This site poses a mixed chemical problem: a binder has to satisfy the backbone groups of an exposed strand, cover greasy helical side chains, and cope with charges scattered around both. The target is a RelE/StbE family addiction module toxin from the Microgenomates group, possibly one domain of it, and the binder is a nanobody. Every structure and outcome here is a model's prediction, not a lab measurement.

Target: MDKKFEVYTLKKIDKHLNRIHPNDKKRILGYFVKLYDSPFPKGFDIIKLEGTINSFRARIGKVRIIYTVNYKQKEIIIIKVKYRKNAYRN

Starting nanobody: QVQLVESGGGLVQAGGSLRLSCAASRSLSILYIMGWYRQAPGKQRELVADIQFGGITNYADSVKGRFTIARDNAKNTAYLQMNSLKPEDTAVYYCNARRIRNPDEQLWGQGTQVTVSS

Predicted structure:
Amino acid sequence: MDKKFEVYTLKKIDKHLNRIHPNDKKRILGYFVKLYDSPFPKGFDIIKLEGTINSFRARIGKVRIIYTVNYKQKEIIIIKVKYRKNAYRN
Amino acid sequence: QVQLVESGGGLVQAGGSLRLSCAASRSLSILYIMGWYRQAPGKQRELVADIQFGGITNYADSVKGRFTIARDNAKNTAYLQMNSLKPEDTAVYYCNARRIRNPDEQLWGQGTQVTVSS
Repeated sequence: MDKKFEVYTLKKIDKHLNRIHPNDKKRILGYFVKLYDSPFPKGFDIIKLEGTINSFRARIGKVRIIYTVNYKQKEIIIIKVKYRKNAYRN
Repeated sequence: QVQLVESGGGLVQAGGSLRLSCAASRSLSILYIMGWYRQAPGKQRELVADIQFGGITNYADSVKGRFTIARDNAKNTAYLQMNSLKPEDTAVYYCNARRIRNPDEQLWGQGTQVTVSS
């Protein structure tokens, strides 16, 4: 009945999050909470990464998040969190 | 099954310091808040401090400025640095992990005794 996903991070993500501005970090953590309910929350720019097994990229403001989805175990692993390097491209 | 194991308790004189550790037996979802509760004899269990995955902390008024909570997500471990200890800090300290959202599941450690003598 309840299709909830547990969310985990790779070891390095803690360091990446420490370099993110607090307001952006709050927004990112809010997205992680939404992933609990669905690997593809409505209203976000999410794409599947070609050549990967169930890896996706979401844009959360100026930050991009890459994560994997394990449907069988109901797990999501955050594998990258980075600012976009060029505001012009935003 | 994830288990929480506390360590670092003991007997210390007033004004002294102790550092508690709480290790999870395996990775916790980042949706868990880790923290410490304490219970003195005849009292209800009360929150001491907790910390979210991203580092946001919360402290009981009675320990602010004296206790510091930290979290090492890579080691699945939380630490409580207790400075300027007072006899009223004497209690069993319990590690806790609870979800930010839908907090129906909580994990509790077995507790570690902290005794502060005059």

Numbering runs sequentially along each chain, without an antibody scheme. The binder's CDR1 loop lies along the target's strand at E6 to T9, CDR2 reaches target L17 and K25, and CDR3 meets target E6, V33 and D37. Each step changes the binder and is compared with the current lead, initially the starting design.

## Step 1

Q: Does the L28->N/R99->I variant hold the target as well as before?

A: No, it is predicted to hold less well. Binder L28 only grazes target Y8, while R99 forms a salt bridge with target E6 that isoleucine cannot make. The model finds no reliable pose, so neither change can be singled out.

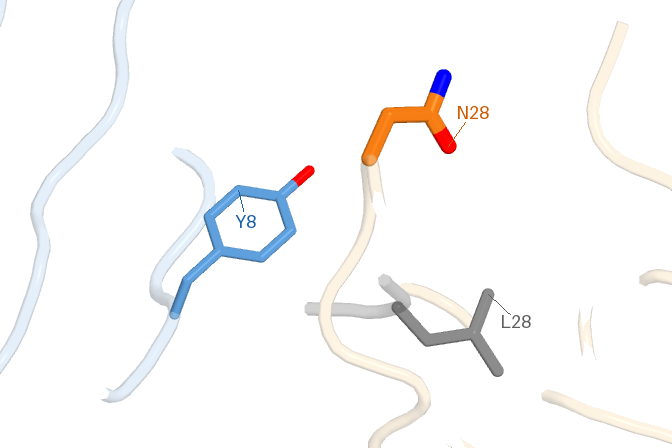
L28->N near target Y8, overlaid on the earlier pose, with the old side chain gray, the new one orange and target residues blue. Here and below, any dashes link polar atoms that lie close in one sampled model; a bond that most other predictions lack is treated as absent in the text.

## Step 2

Q: S29->M/R101->Y: good idea or bad idea for binding?

A: Bad idea; predicted binding drops. Binder S29 hydrogen-bonds to target E6 and the V7 backbone, and R101 pairs with target D37. Methionine lacks the hydroxyl and tyrosine the charge, which may explain why the pose becomes uncertain.

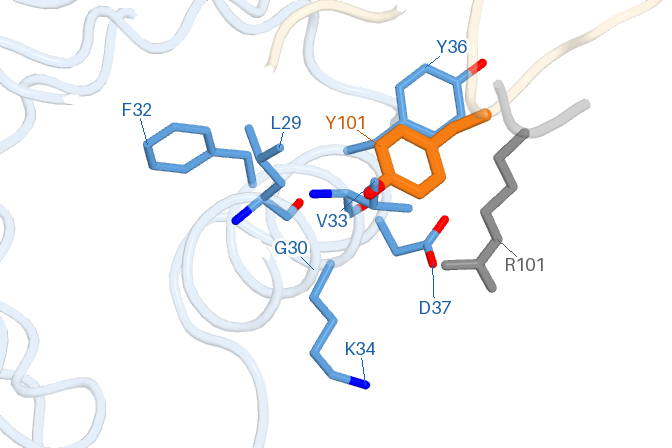
R101->Y near target V33, Y36 and D37, overlaid on the earlier pose.

## Step 3

Q: Is the effect of F53->L/R99->T on affinity positive, negative or null?

A: Negative, the model predicts. Binder F53 rests against target T9 and L17, and leucine offers a smaller surface. Threonine cannot reproduce R99's salt bridge. With no dependable pose, the cause stays open.

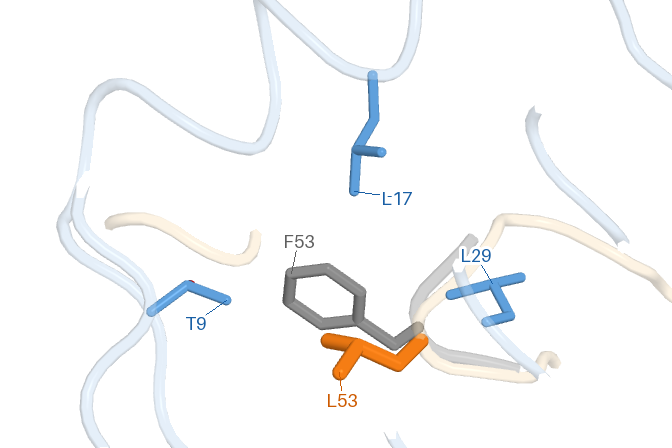
F53->L near target T9, L17 and L29, overlaid on the earlier pose.

## Step 4

Q: What's the verdict on S29->V/F53->L?

A: Unfavourable, with weaker predicted binding and no settled pose. Valine puts a branched, nonpolar group where serine hydrogen-bonds to the target's strand. Leucine again removes the ring beside target T9, so either could be responsible.

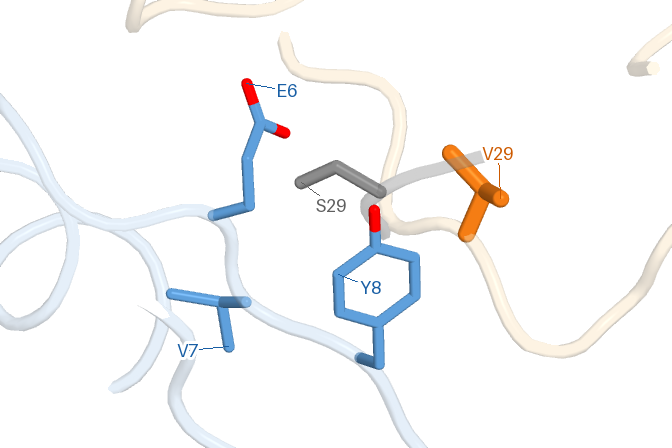
S29->V beside target E6, V7 and Y8.

## Step 5

Q: Does S27->R/G54->L keep its hold on the target?

A: Yes, and the predicted hold improves. Binder R27 keeps serine's contact with target Y8 and adds hydrogen bonds to T9, including its backbone. L54 trades glycine's backbone hydrogen bond to target K25 for packing against L17 and K25, plausible partners since lysine's stem is greasy too.

Elsewhere, binder L31 gains target F32, and I100 gains L29 and V33, while F53 leaves L17 and N73 stops packing against D14. Both changes carry forward in the new lead.

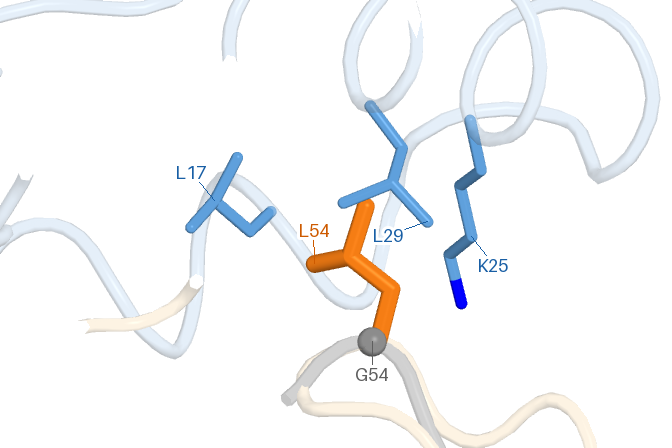
G54->L among target L17, K25 and L29.

## Step 6

Q: Is F53->D/I100->Y a good idea for binding?

A: A bad one; predicted binding falls sharply, and no clear pose emerges. Aspartate replaces a ring touching target T9 and could be repelled by nearby target D14. Tyrosine may be too bulky where I100 meets target L29 and V33.

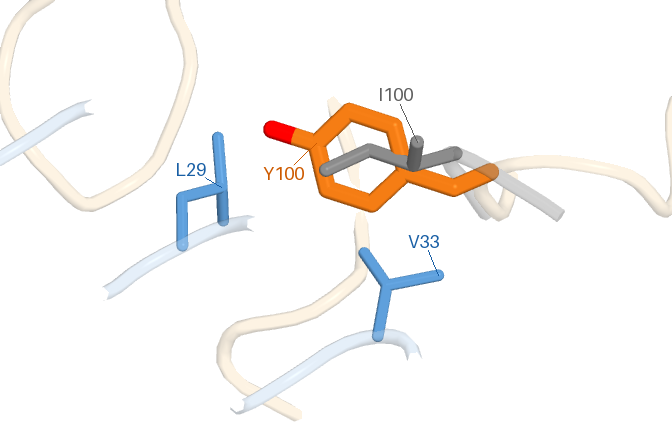
I100->Y beside target L29 and V33.

## Step 7

Q: Which way does L54->Y/R99->T move affinity?

A: Strongly downward, in the prediction. Tyrosine may not fit leucine's place against target L17 and K25. Short threonine also replaces an arginine that reaches both target E6 and Y36. The model cannot place this variant with confidence, so these are guesses.

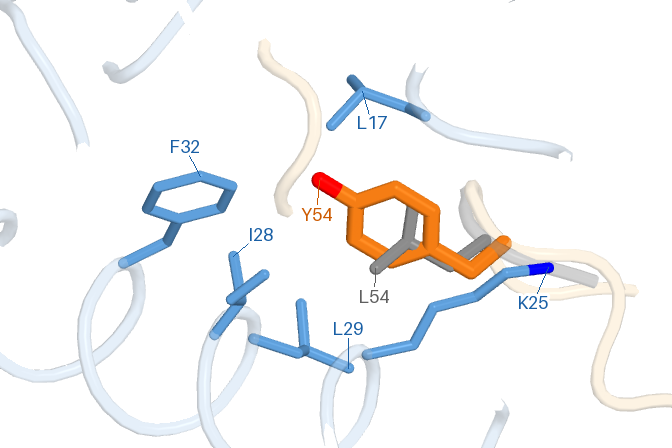
L54->Y near target L17, K25, I28 and L29.

## Step 8

Q: What's the verdict on F53->Y/R101->K?

A: Favourable: predicted binding improves. Binder F53 simply touches target T9, whereas Y53, with its added hydroxyl, hydrogen-bonds to and packs against both T9 and D14. K101 retains arginine's salt bridge with target D37 and contact with V33, adds Y36, and no longer sits close to the like charge of K34. Both changes look useful, and both join the lead.

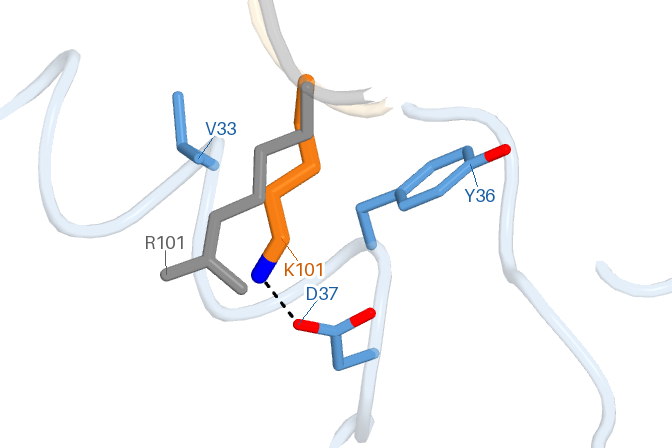
R101->K beside target V33, Y36 and D37.

## Step 9

Q: Does L28->R/Q52->G hold on as well as the current lead?

A: No, it is expected to hold far less well. Binder residue 28 skims target Y8 either way, and glycine loses Q52's faint touch on target L29. Binder I56 also leaves target K26, and K101 leaves Y36. These modest losses hardly explain the drop; glycine might loosen CDR2.

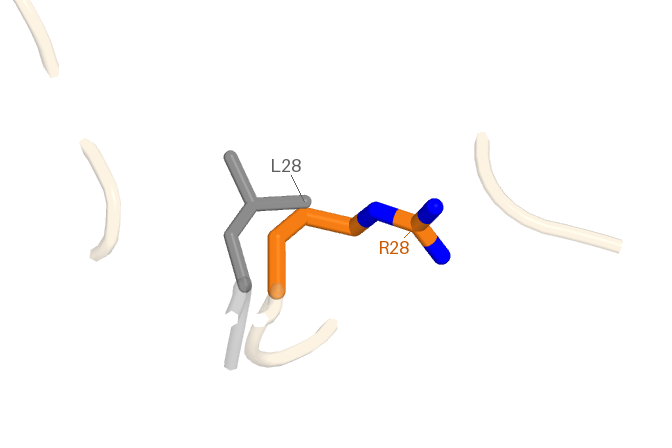
L28->R, with no target residue close enough to draw.

## Step 10

Q: R27->I/Y53->Q: good or bad for binding?

A: Bad; modelled binding weakens. Isoleucine still touches target Y8 but loses arginine's hydrogen bonds to T9. Glutamine keeps a hydrogen bond to T9 but gives up D14 and the ring's packing. Binder I30 also loses target Y8, and L54 loses K25.

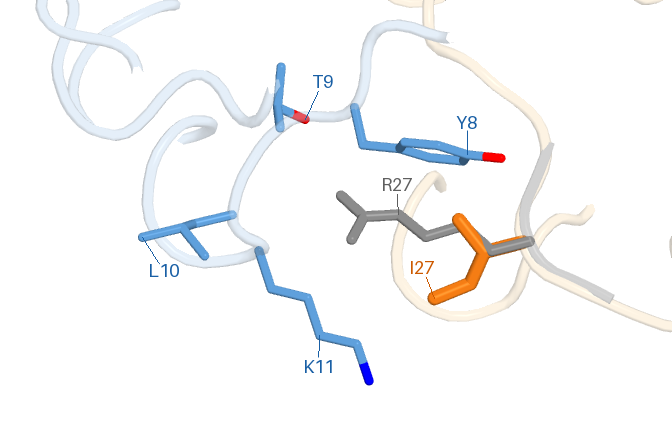
R27->I near target Y8, T9, L10 and K11.

## Step 11

Q: Is the effect of R27->S/Y53->F positive, negative or null?

A: Negative, by prediction. Both positions return to their starting residues. Serine makes no lasting target contact, and phenylalanine touches target T9 without bonding to it or D14. This supports the value of those polar contacts, without separating the two positions.

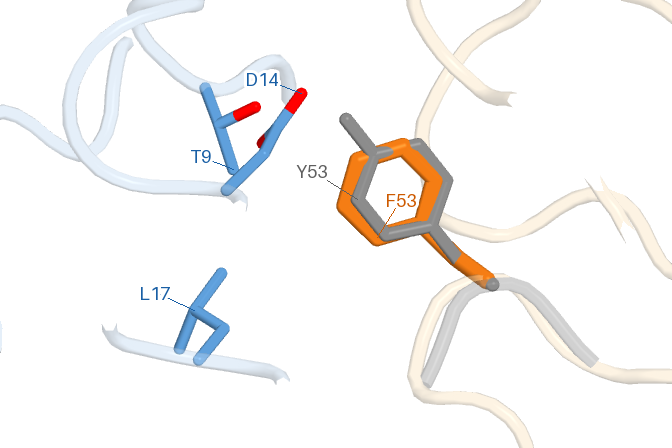
Y53->F near target T9, D14 and L17.

## Step 12

Q: How does L31->V/Y53->H fare?

A: Very unfavourably, with much weaker predicted binding. Binder L31 spans target V7, F32, V33 and Y36; shorter valine reaches only V33. Histidine keeps the hydrogen bond to target D14 but loses T9. Binder K101 gains packing on D37 and I30 loses Y8. Both replacements seem too short.

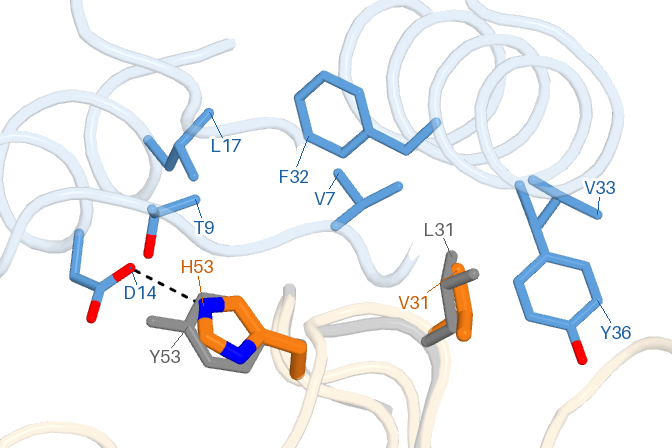
L31->V/Y53->H near target V7, T9, D14, F32, V33 and Y36.

## Step 13

Q: Does I30->G/Y53->E hold the target as well as before?

A: No, the predicted hold is far weaker, with no trustworthy pose. Binder I30 pairs backbone to backbone with target V7 and packs against V7, Y8, T9 and F32. Glycine removes that side chain and adds flexibility, while glutamate brings negative charge toward target D14.

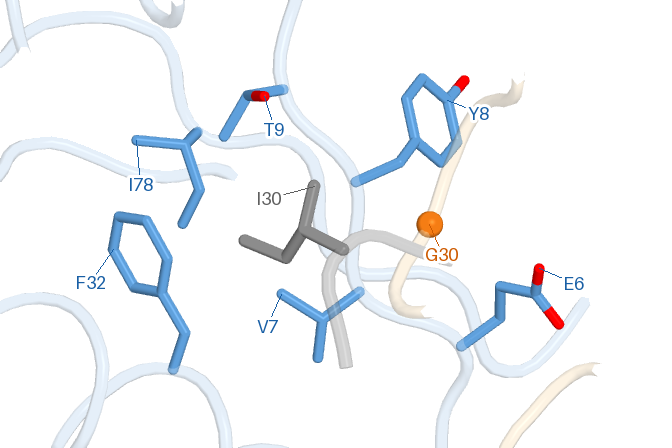
I30->G near target V7, Y8, T9 and F32.

## Step 14

Q: S29->R/Y53->W: good idea or bad idea?

A: Bad idea; computed binding plunges and the pose is unresolved. Arginine could in principle pair with target E6, but serine's spot against the strand may be too tight. Tryptophan is larger than tyrosine and lacks its hydroxyl for target T9 and D14.

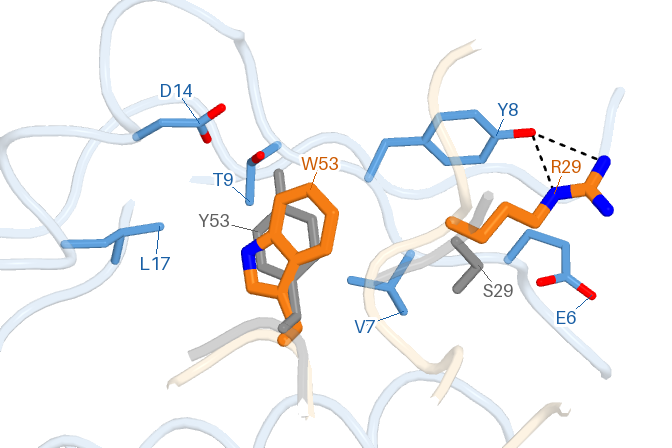
S29->R/Y53->W near target E6, V7, Y8, T9 and D14.

## Step 15

Q: What effect does R27->Y/Y53->A have on affinity?

A: A strongly negative one, the model predicts, with no convincing pose. Both original residues hydrogen-bond to target T9. A rigid ring may not follow arginine's path there, and alanine has neither the reach nor the polarity to replace Y53.

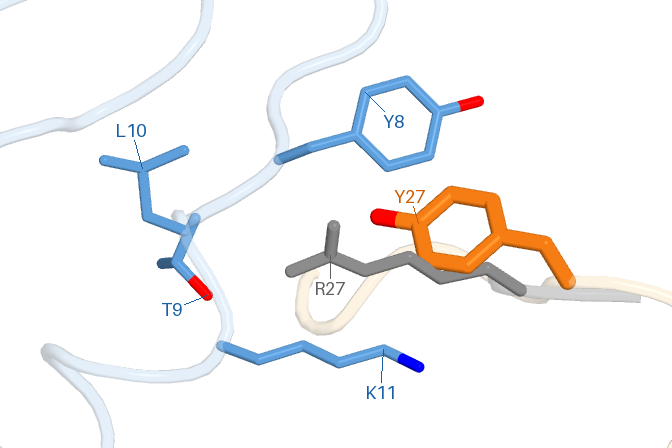
R27->Y near target Y8, T9 and K11, overlaid on the earlier pose.

## Step 16

Q: What's the verdict on R27->S/R99->D?

A: Unfavourable, with far weaker predicted binding and an uncertain pose. Serine probably forfeits arginine's bonds to target T9, as in step 11. Aspartate reverses the charge facing target E6, potentially turning attraction into repulsion.

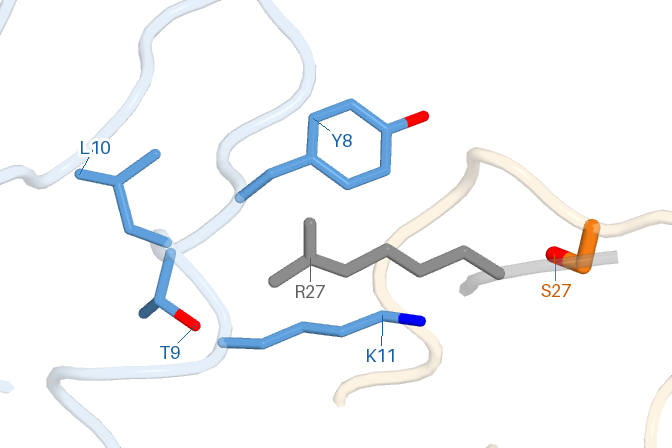
R27->S near target Y8, T9 and K11, overlaid on the earlier pose.

## Step 17

Q: Does L31->Q/R99->Q still hold on as well?

A: Yes, and it is predicted to hold better. Binder Q31 gives up leucine's packing on target F32 and V33, keeps V7 and Y36, and adds E6. It also hydrogen-bonds to the backbones of target F5 and F32, so a long polar side chain seems to suit this spot. Q99 stays against target Y36 without the E6 salt bridge, which is evidently dispensable here.

Binder Q52 now packs on target L29, and E105 hydrogen-bonds to Y36, though it approaches E6's like charge. Binder S29 loses its hydrogen bond to E6, I30 leaves Y8, and L54 leaves L29. Both changes are kept, with the credit undivided.

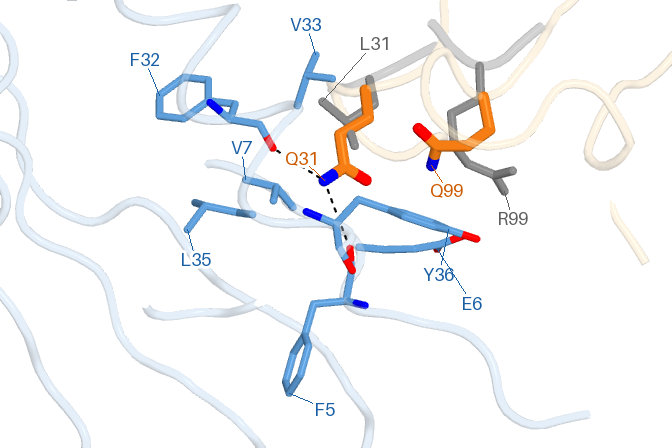
L31->Q/R99->Q near target F5, E6, V7, F32 and Y36.

## What this target wants

The best design is the lead from step 17, carrying S27->R/L31->Q/F53->Y/G54->L/R99->Q/R101->K. Its interface is modelled confidently, and its predicted binding is far better than the start's.

Final nanobody: QVQLVESGGGLVQAGGSLRLSCAASRRLSIQYIMGWYRQAPGKQRELVADIQYLGITNYADSVKGRFTIARDNAKNTAYLQMNSLKPEDTAVYYCNARQIKNPDEQLWGQGTQVTVSS

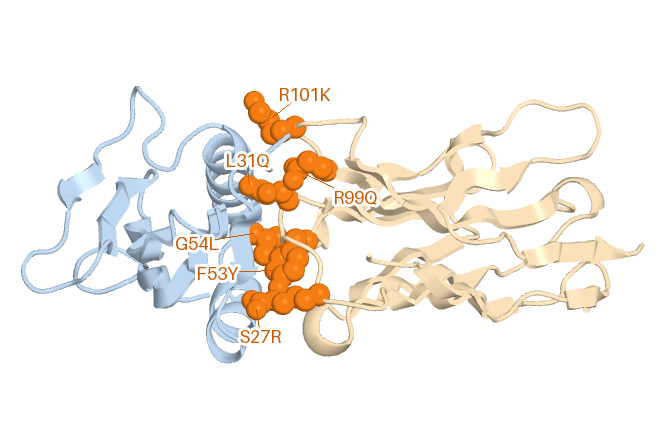
The final complex, with the target pale blue, the binder pale orange and changed side chains as orange spheres.

Changes always came in pairs, so single-position preferences are inferences. Along the target's strand, the predictions favor a long hydrogen-bond donor at binder position 27 for T9, a small serine at 29, isoleucine at 30 against V7 and F32, and glutamine at 31 to reach backbone groups.

In CDR2, they favor tyrosine at 53, bridging target T9 and D14, and leucine at 54 against L17 and K25. In CDR3, they favor glutamine at 99 beside target Y36, isoleucine at 100 on V33, and lysine at 101 pairing with D37.

They argue against acids at binder positions 53 or 99, bulk at 29, large rings at 54 or 100, glycine at 30 or 52, and shortened side chains at 27, 31 or 53.